Scientist: How can a binder cover exposed hydrophobic side chains while also satisfying the charges and backbone groups around them? That is the problem at this site on YcgF, the blue light- and temperature-regulated antirepressor of Gammaproteobacteria.

The target sequence is MFLVRLVYASRVSDSLSTDDVAQILEHSRSNNRSHDISGLLCFNHEYFLQCLEGSRARVNALYQRILSDTRHQDILLLSYGEITERNFGRWSMGYIPASSIIRETTMRFSGKSEFNPYEMTGDSAHALLVELARNTPTLE

The starting design, an 85-residue helical minibinder, is SEREARRKLRYYLIIFLLYLKNAQKAGSNLKPMVKKAKKQLEKLLKAFDEYAKETEDEKALKKAKDEADELIKIYAELVKKEAAQ

Computed backbone of the complex, before any changes:
């Protein structure tokens, strides 16, 4: 069974309610756990940057659901490929608020100090997420 | 803009919900911080509700932003306490 990694960016929909937020958090944790998907989500008020790890079939199925989810806009696939081991296997989904990222860290992986995954390569976006998982307090 | 303010309020709500879950998992030594964060969330929701009623009221919007900024400080404090353990 192939282990894969998928990295994507999206814009946060303006139509989300408080109840939508609560459902997103609970649904993400529960669904990923039951399908052996791990990952990390870095986000602010405009952007999501997410890495998903798991079996090829499970990750592809989850991405199809994400693509049809009106709560995500302008979904951009940044990277997809086979991997030898998980980077975020300790979380069904780890969360990192982008506001907790110091400027120096963002500059290591981007040409700008502002968090904008649409201006990052897939390799740089993934490397940023790996760095954050090591060195930034991660919420679950 | 109103749209930008709504996005920021929503973002801080997400951060608060994540913080609350993690503080509950961390145990009782974080309970005072959870209580403080819950009180700050109630203030944020009240400020947002006032903004929705008054449409384009700059005072209500500023109040909502100020309450959200205070929630970020509570979150940062909790993160520091977790790192110190």

Colleague: All structures and binding effects here are a prediction model's presumably reasonable guesses, not measurements. The binder's first helix lays Tyr11, Ile14, Ile15 and Leu18 around target Phe43, while its Arg3 and Arg7 pair with target Asp14. Each step makes replacements in the best binder so far, the working design.

Scientist: What does p.Tyr11Phe/p.Lys21Asp do?

Colleague: Predicted binding is weaker, so the starting design stays. Binder Tyr11 hydrogen-bonds to target Ser99, and phenylalanine lacks its hydroxyl. Aspartate at 21 would remove a like-charge encounter with target Arg29, but the variant cannot be placed reliably, leaving the cause open.

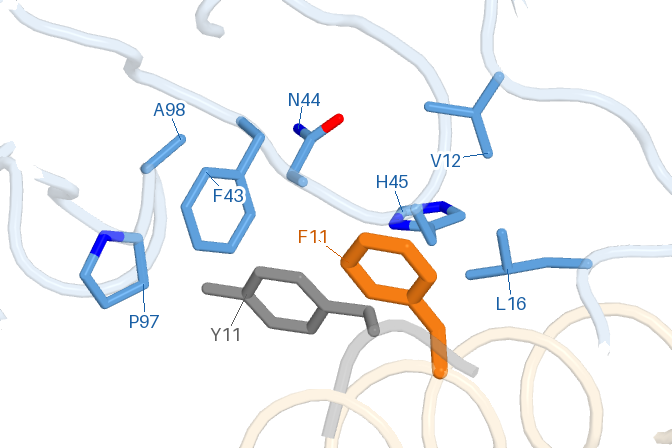
Replacement p.Tyr11Phe, with the old side chain gray, the new one orange, and target residues including Phe43, His45 and Pro97 blue. Throughout, dashed lines are the polar contacts of just the one model drawn; only those that persist from model to model count as bonds in the text.

Scientist: And p.Leu13Lys/p.Leu17Arg?

Colleague: Predicted binding is improved, and this becomes the working design. Binder Lys13 rests against target Thr18 as leucine does. Position 17 trades packing on target Ala22 and Leu25 for a salt bridge to Asp19, a plausible source of the gain, though the pair is only tested together.

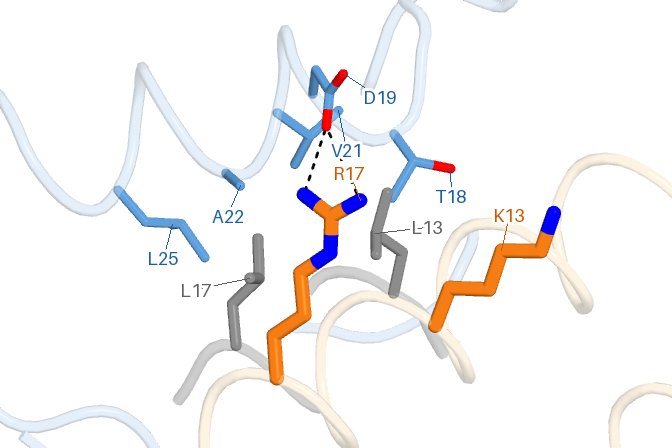
Replacements p.Leu13Lys/p.Leu17Arg with target Thr18, Asp19, Ala22 and Leu25.

Scientist: How does p.Ile15Trp/p.Leu18Val/p.Val79Met fare?

Colleague: It scores far below the working design. Binder Ile15 and Leu18 normally cover target Phe43 and its hydrophobic neighbors, while Val79, on the binder's third helix, touches target Pro137. Enlarging one central side chain and shrinking another may spoil the fit, but no dependable complex emerges to show it.

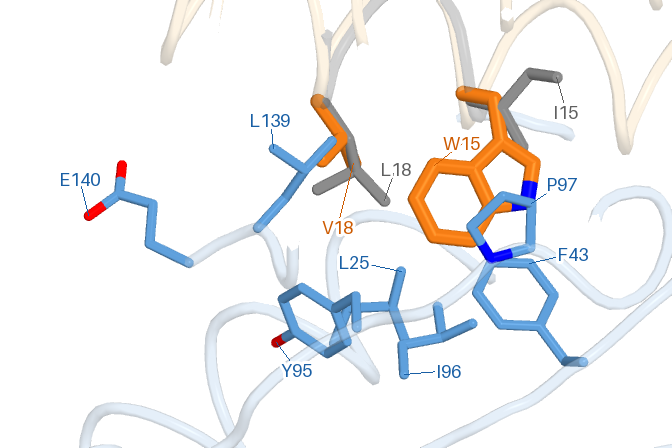
Replacements p.Ile15Trp/p.Leu18Val with target Phe43, Tyr95, Pro97 and Leu139.

Scientist: What about p.Arg7Gln/p.Asn22Gln/p.Leu61Val?

Colleague: Predicted binding is much stronger, and all three are carried forward. Binder position 7 exchanges salt bridges with target Asp14 and Glu46 for a hydrogen bond to Asp14, still touching His45. Position 22 loses its hydrogen bond to the backbone of target Glu140, and position 61 has no lasting target contact in either form. These contacts do not explain so large a gain.

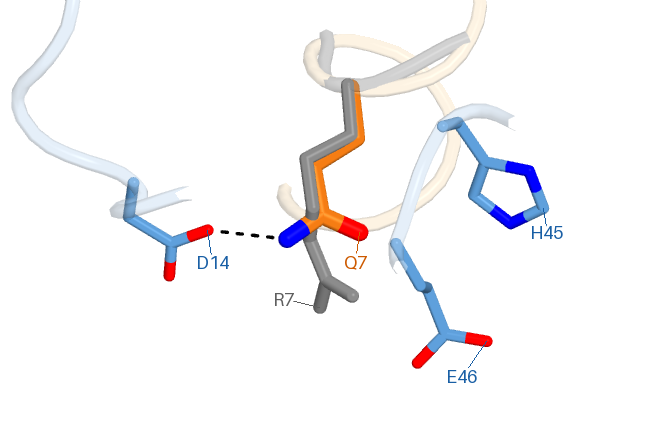
Replacement p.Arg7Gln with target Asp14, His45 and Glu46.

Scientist: What follows from p.Gln7Asn/p.Arg10Thr/p.Leu18Phe?

Colleague: The predicted effect is strongly negative. Binder Arg10 hydrogen-bonds to the target backbone at Ser13 and Leu16, probably beyond threonine's reach. Asparagine shortens the side chain serving target Asp14, and phenylalanine adds bulk beside target Tyr95. With the variant's placement uncertain, any could be responsible.

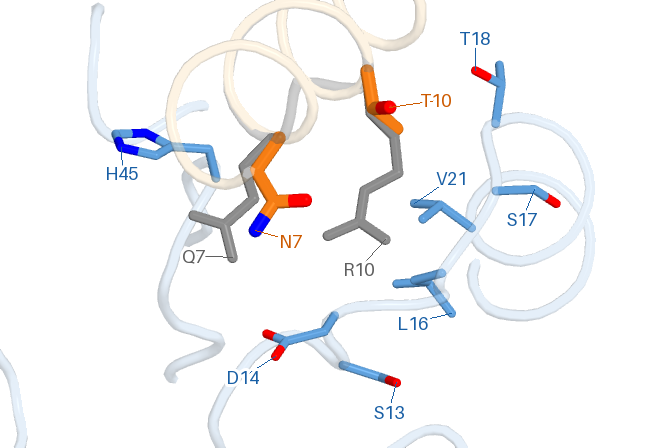
Replacements p.Gln7Asn/p.Arg10Thr with target Ser13, Asp14 and Leu16.

Scientist: And p.Arg10Lys/p.Tyr11Phe/p.Ile15Gln?

Colleague: Predicted binding is greatly reduced, with no trustworthy arrangement of the chains. Lysine offers fewer hydrogen-bond donors to the target backbone than arginine, phenylalanine drops the hydroxyl near target Ser99, and glutamine brings a polar amide to target Phe43 and Pro97. Each is a possible cost.

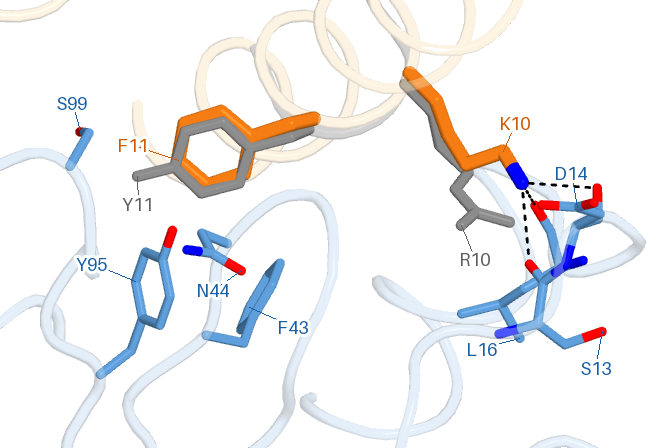
Replacements p.Arg10Lys/p.Tyr11Phe with target Ser13, Leu16, Phe43 and Ser99.

Scientist: What happens with p.Gln7Arg/p.Tyr11Phe?

Colleague: It is predicted to impair binding severely. Binder Arg7 regains its salt bridge to target Asp14. Phe11 keeps tyrosine's packing but loses the hydrogen bonds to target Ala98 and Ser99. That loss may matter, as may undoing part of the earlier large gain.

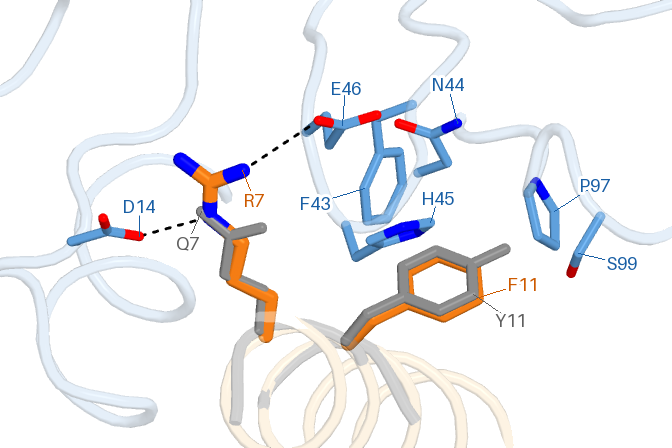
Replacements p.Gln7Arg/p.Tyr11Phe with target Asp14, Phe43, His45 and Ser99.

Scientist: How about p.Arg10Asn/p.Ile15Val/p.Lys21Arg?

Colleague: Predicted binding is essentially unchanged, so the working design stays. Binder Asn10 keeps the hydrogen bond to target Leu16 but not Ser13, and Val15 preserves isoleucine's contacts. Position 21 swaps a salt bridge with target Glu26 for a backbone hydrogen bond to Glu140. Binder Leu18 gains packing while Arg17 loses its salt bridge, so the changes may cancel.

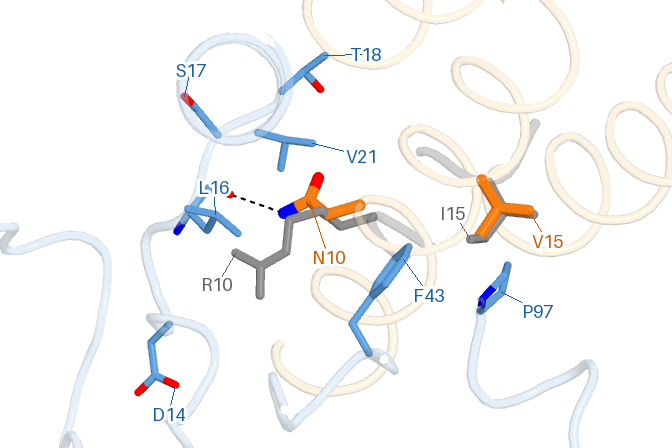
Replacements p.Arg10Asn/p.Ile15Val with target Leu16, Phe43 and Pro97.

Scientist: What does p.Tyr11Phe/p.Lys13Leu/p.Ile15Leu do?

Colleague: It scores above the working design and takes its place. The binder shifts: Phe11 now lies against target Phe43, Tyr95, Ile96 and Pro97, away from tyrosine's hydrogen-bond partners. Position 15 keeps target Phe43 and moves from Pro97 to Tyr95. Binder Leu13 touches target Thr18 without lysine's hydrogen bond, and binder Arg3 and Gln7 release target Asp14. Since Phe11 also appears in losing variants, its value seems to depend on its neighbors and this new seating.

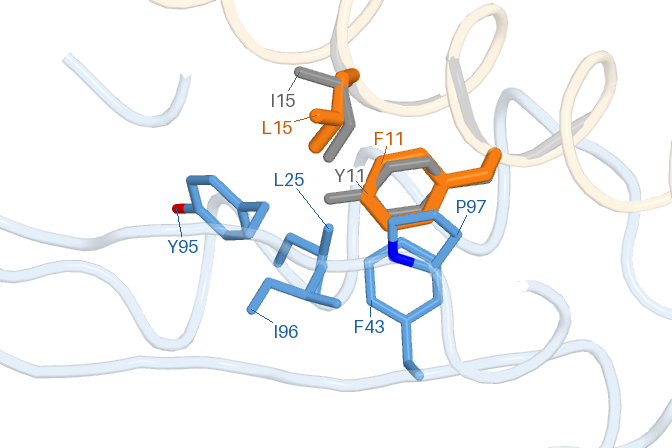
Replacements p.Tyr11Phe/p.Ile15Leu with target Phe43, Tyr95, Ile96 and Pro97, the old binder laid onto the new pose.

Scientist: And p.Arg3Lys/p.Leu15Asp/p.Arg17Lys?

Colleague: Predicted binding is far weaker, and no clear binding mode remains. Aspartate puts a charge where binder Leu15 covers target Phe43 and Tyr95, probably costly because burial strips away its water. Lysine may also fail to reproduce binder Arg17's bonds to target Thr18 and Asp19. Binder Arg3 has no stable contact to lose.

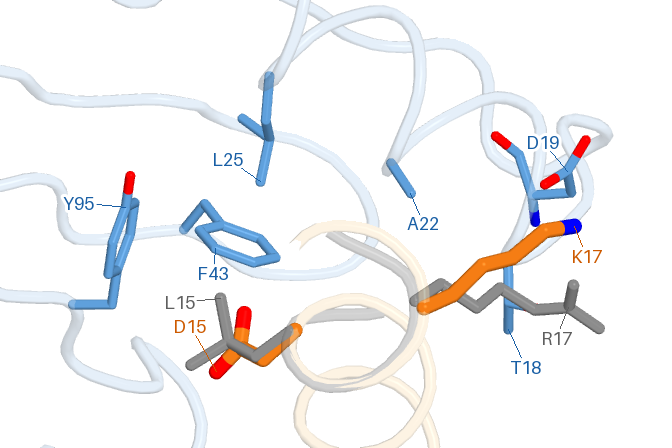
Replacements p.Leu15Asp/p.Arg17Lys with target Asp19, Phe43 and Tyr95, the variant laid onto the earlier pose.

Scientist: Where does p.Gln7Arg/p.Leu30Asn/p.Glu67Leu land?

Colleague: It scores far below the working design. Position 7 leaves target Ser99 for a salt bridge with Asp14 and backbone hydrogen bonds to Val12 and His45. The binder shifts, and its Phe11 loses target Tyr95 and Ile96. On the third helix, Leu67 cannot keep glutamate's hydrogen bond to target Thr18, while position 30 stays off the interface. Arginine may be drawing the helix away from better packing.

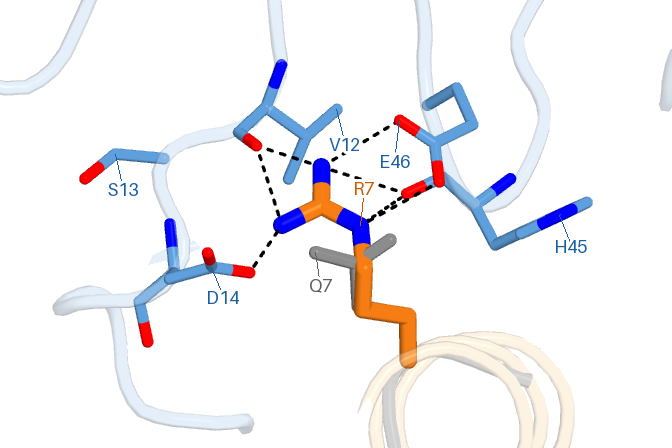
Replacement p.Gln7Arg with target Val12, Asp14 and His45, the old binder laid onto the new pose.

Scientist: What about p.Gln7Leu/p.Lys21Tyr/p.Gln22Arg?

Colleague: Predicted binding is sharply reduced. Position 7 moves from target Ser99 to His45, and Tyr21 forfeits lysine's salt bridge to target Asp19. Binder Arg22 pairs with target Glu26, which glutamine only grazes, but sits near the target's positive Arg29, and binder Lys25 loses its own bridge to Glu26. Poorer charge matching is a plausible cause.

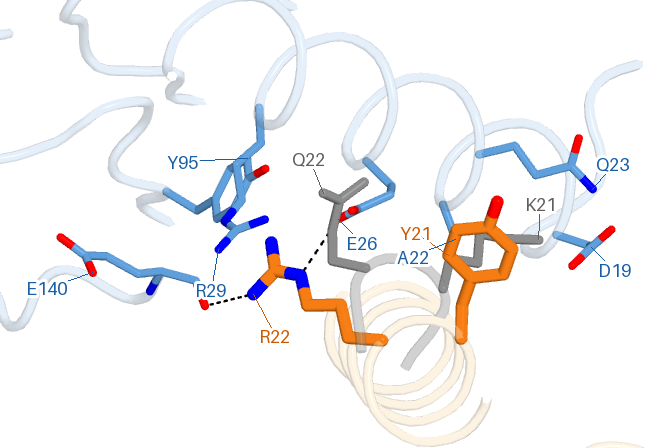
Replacements p.Lys21Tyr/p.Gln22Arg with target Asp19, Glu26 and Arg29.

Scientist: How does p.Arg3Thr/p.Phe11Ile/p.Lys21Asn compare?

Colleague: The predicted effect is negative. Binder Ile11 retains target Phe43 and Tyr95 and adds Asn44, but misses Ile96 and Pro97, which the ring reaches. Binder Asn21 loses lysine's contacts, including the salt bridge, and position 3 remains unengaged. The losses at 11 and 21 could both contribute.

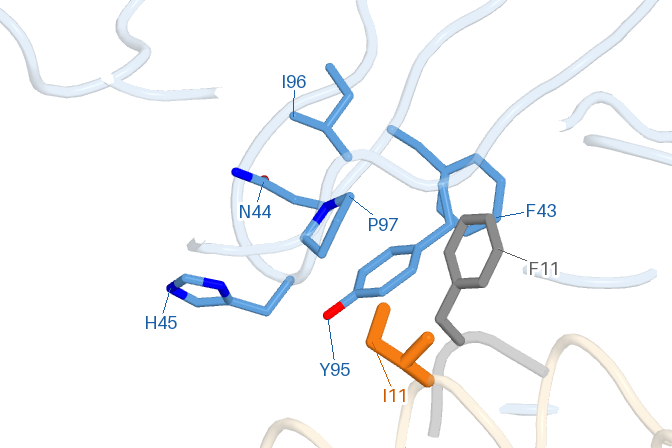
Replacement p.Phe11Ile with target Phe43, Tyr95, Ile96 and Pro97.

Scientist: And p.Lys8Gln/p.Gln22Lys/p.Glu67His?

Colleague: This step is predicted to impair binding greatly. Binder Lys8 and Gln22 only brush the target beforehand. Lysine at 22 might be repelled by target Arg29, and histidine might lose glutamate's hydrogen bond to target Thr18, but the modelled complex is too uncertain to tell.

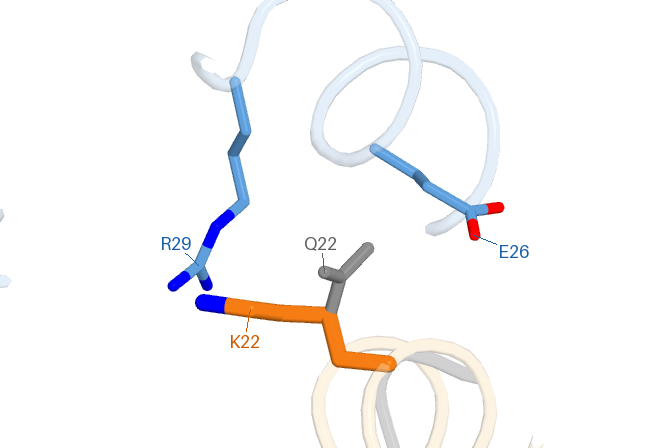
Replacement p.Gln22Lys with target Glu26 and Arg29, the variant laid onto the earlier pose.

Scientist: What comes of p.Gln7Ser/p.Phe11Tyr/p.Ile14His?

Colleague: Predicted binding is much weaker, with no settled placement. Binder Ile14 nestles among target Thr18, Val21, Ala22 and Phe43, where a polar ring probably fits poorly. Serine shortens the side chain touching target Ser99, and the restored hydroxyl at 11 may not suit the shifted helix.

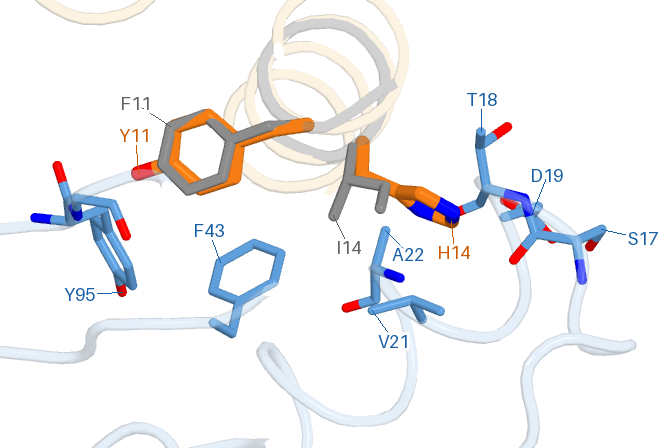
Replacements p.Phe11Tyr/p.Ile14His with target Val21, Phe43 and Tyr95, the variant laid onto the earlier pose.

Scientist: What does p.Leu15Asp/p.Lys43Arg do?

Colleague: The predicted effect is strongly negative, and the variant finds no reliable fit. Lys43, on the binder's second helix, hydrogen-bonds to the backbone of target Thr138, which arginine could in principle also do. Aspartate facing the target's Phe43 and Tyr95 rings is again the likelier cause, though it is never tested alone.

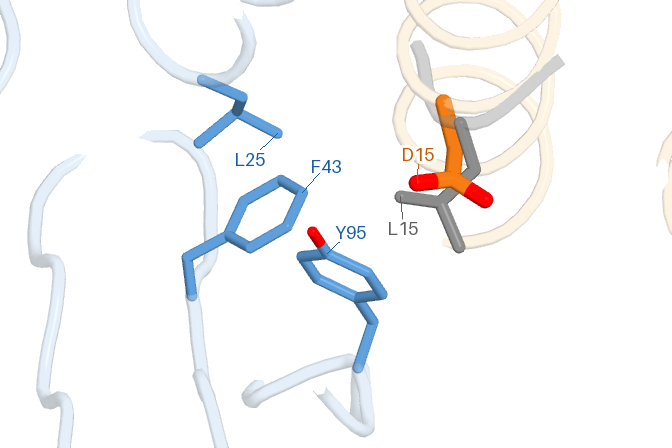
Replacement p.Leu15Asp with target Leu25, Phe43 and Tyr95, the variant laid onto the earlier pose.

Scientist: Which design is best overall?

Colleague: The one carrying p.Arg7Gln/p.Tyr11Phe/p.Ile15Leu/p.Leu17Arg/p.Asn22Gln/p.Leu61Val, with Leu13 restored. Its predicted binding is far stronger than the starting design's, and its interface is modelled with confidence.

Its sequence is SEREARQKLRFYLILFRLYLKQAQKAGSNLKPMVKKAKKQLEKLLKAFDEYAKETEDEKAVKKAKDEADELIKIYAELVKKEAAQ

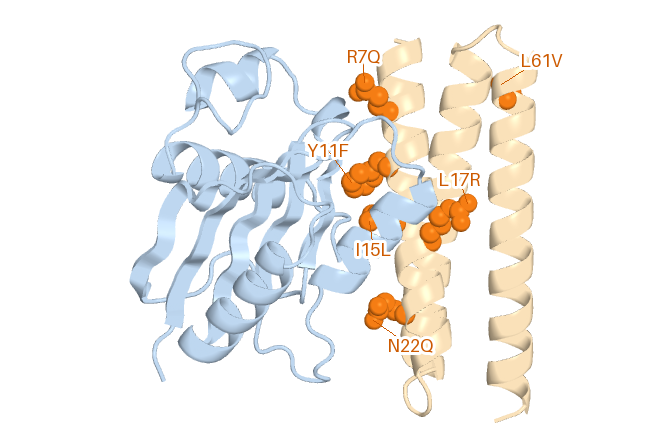
The whole final complex, with the target pale blue, the binder pale orange, and side chains that differ from the start as orange spheres.

Scientist: So what does this target want from a binder?

Colleague: The predictions favor a hydrophobic helix face over target Phe43 and Tyr95, with an aromatic ring at binder position 11 and aliphatic side chains at 14, 15 and 18. Alongside, binder Arg17 and Lys21 pair with target Asp19, and binder Lys25 with target Glu26. The binder's Arg10, Lys43 and Glu67 add hydrogen bonds at the edges, and neutral glutamine is preferred at 7.

The predictions disfavor variants with polar or charged groups at 14 or 15, large rings at 15 or 18, a positive charge at 22, or arginine at 7 despite its salt bridge. Because the replacements always come in groups, these preferences are inferences, and position 11 suggests judging each side chain together with its neighbors.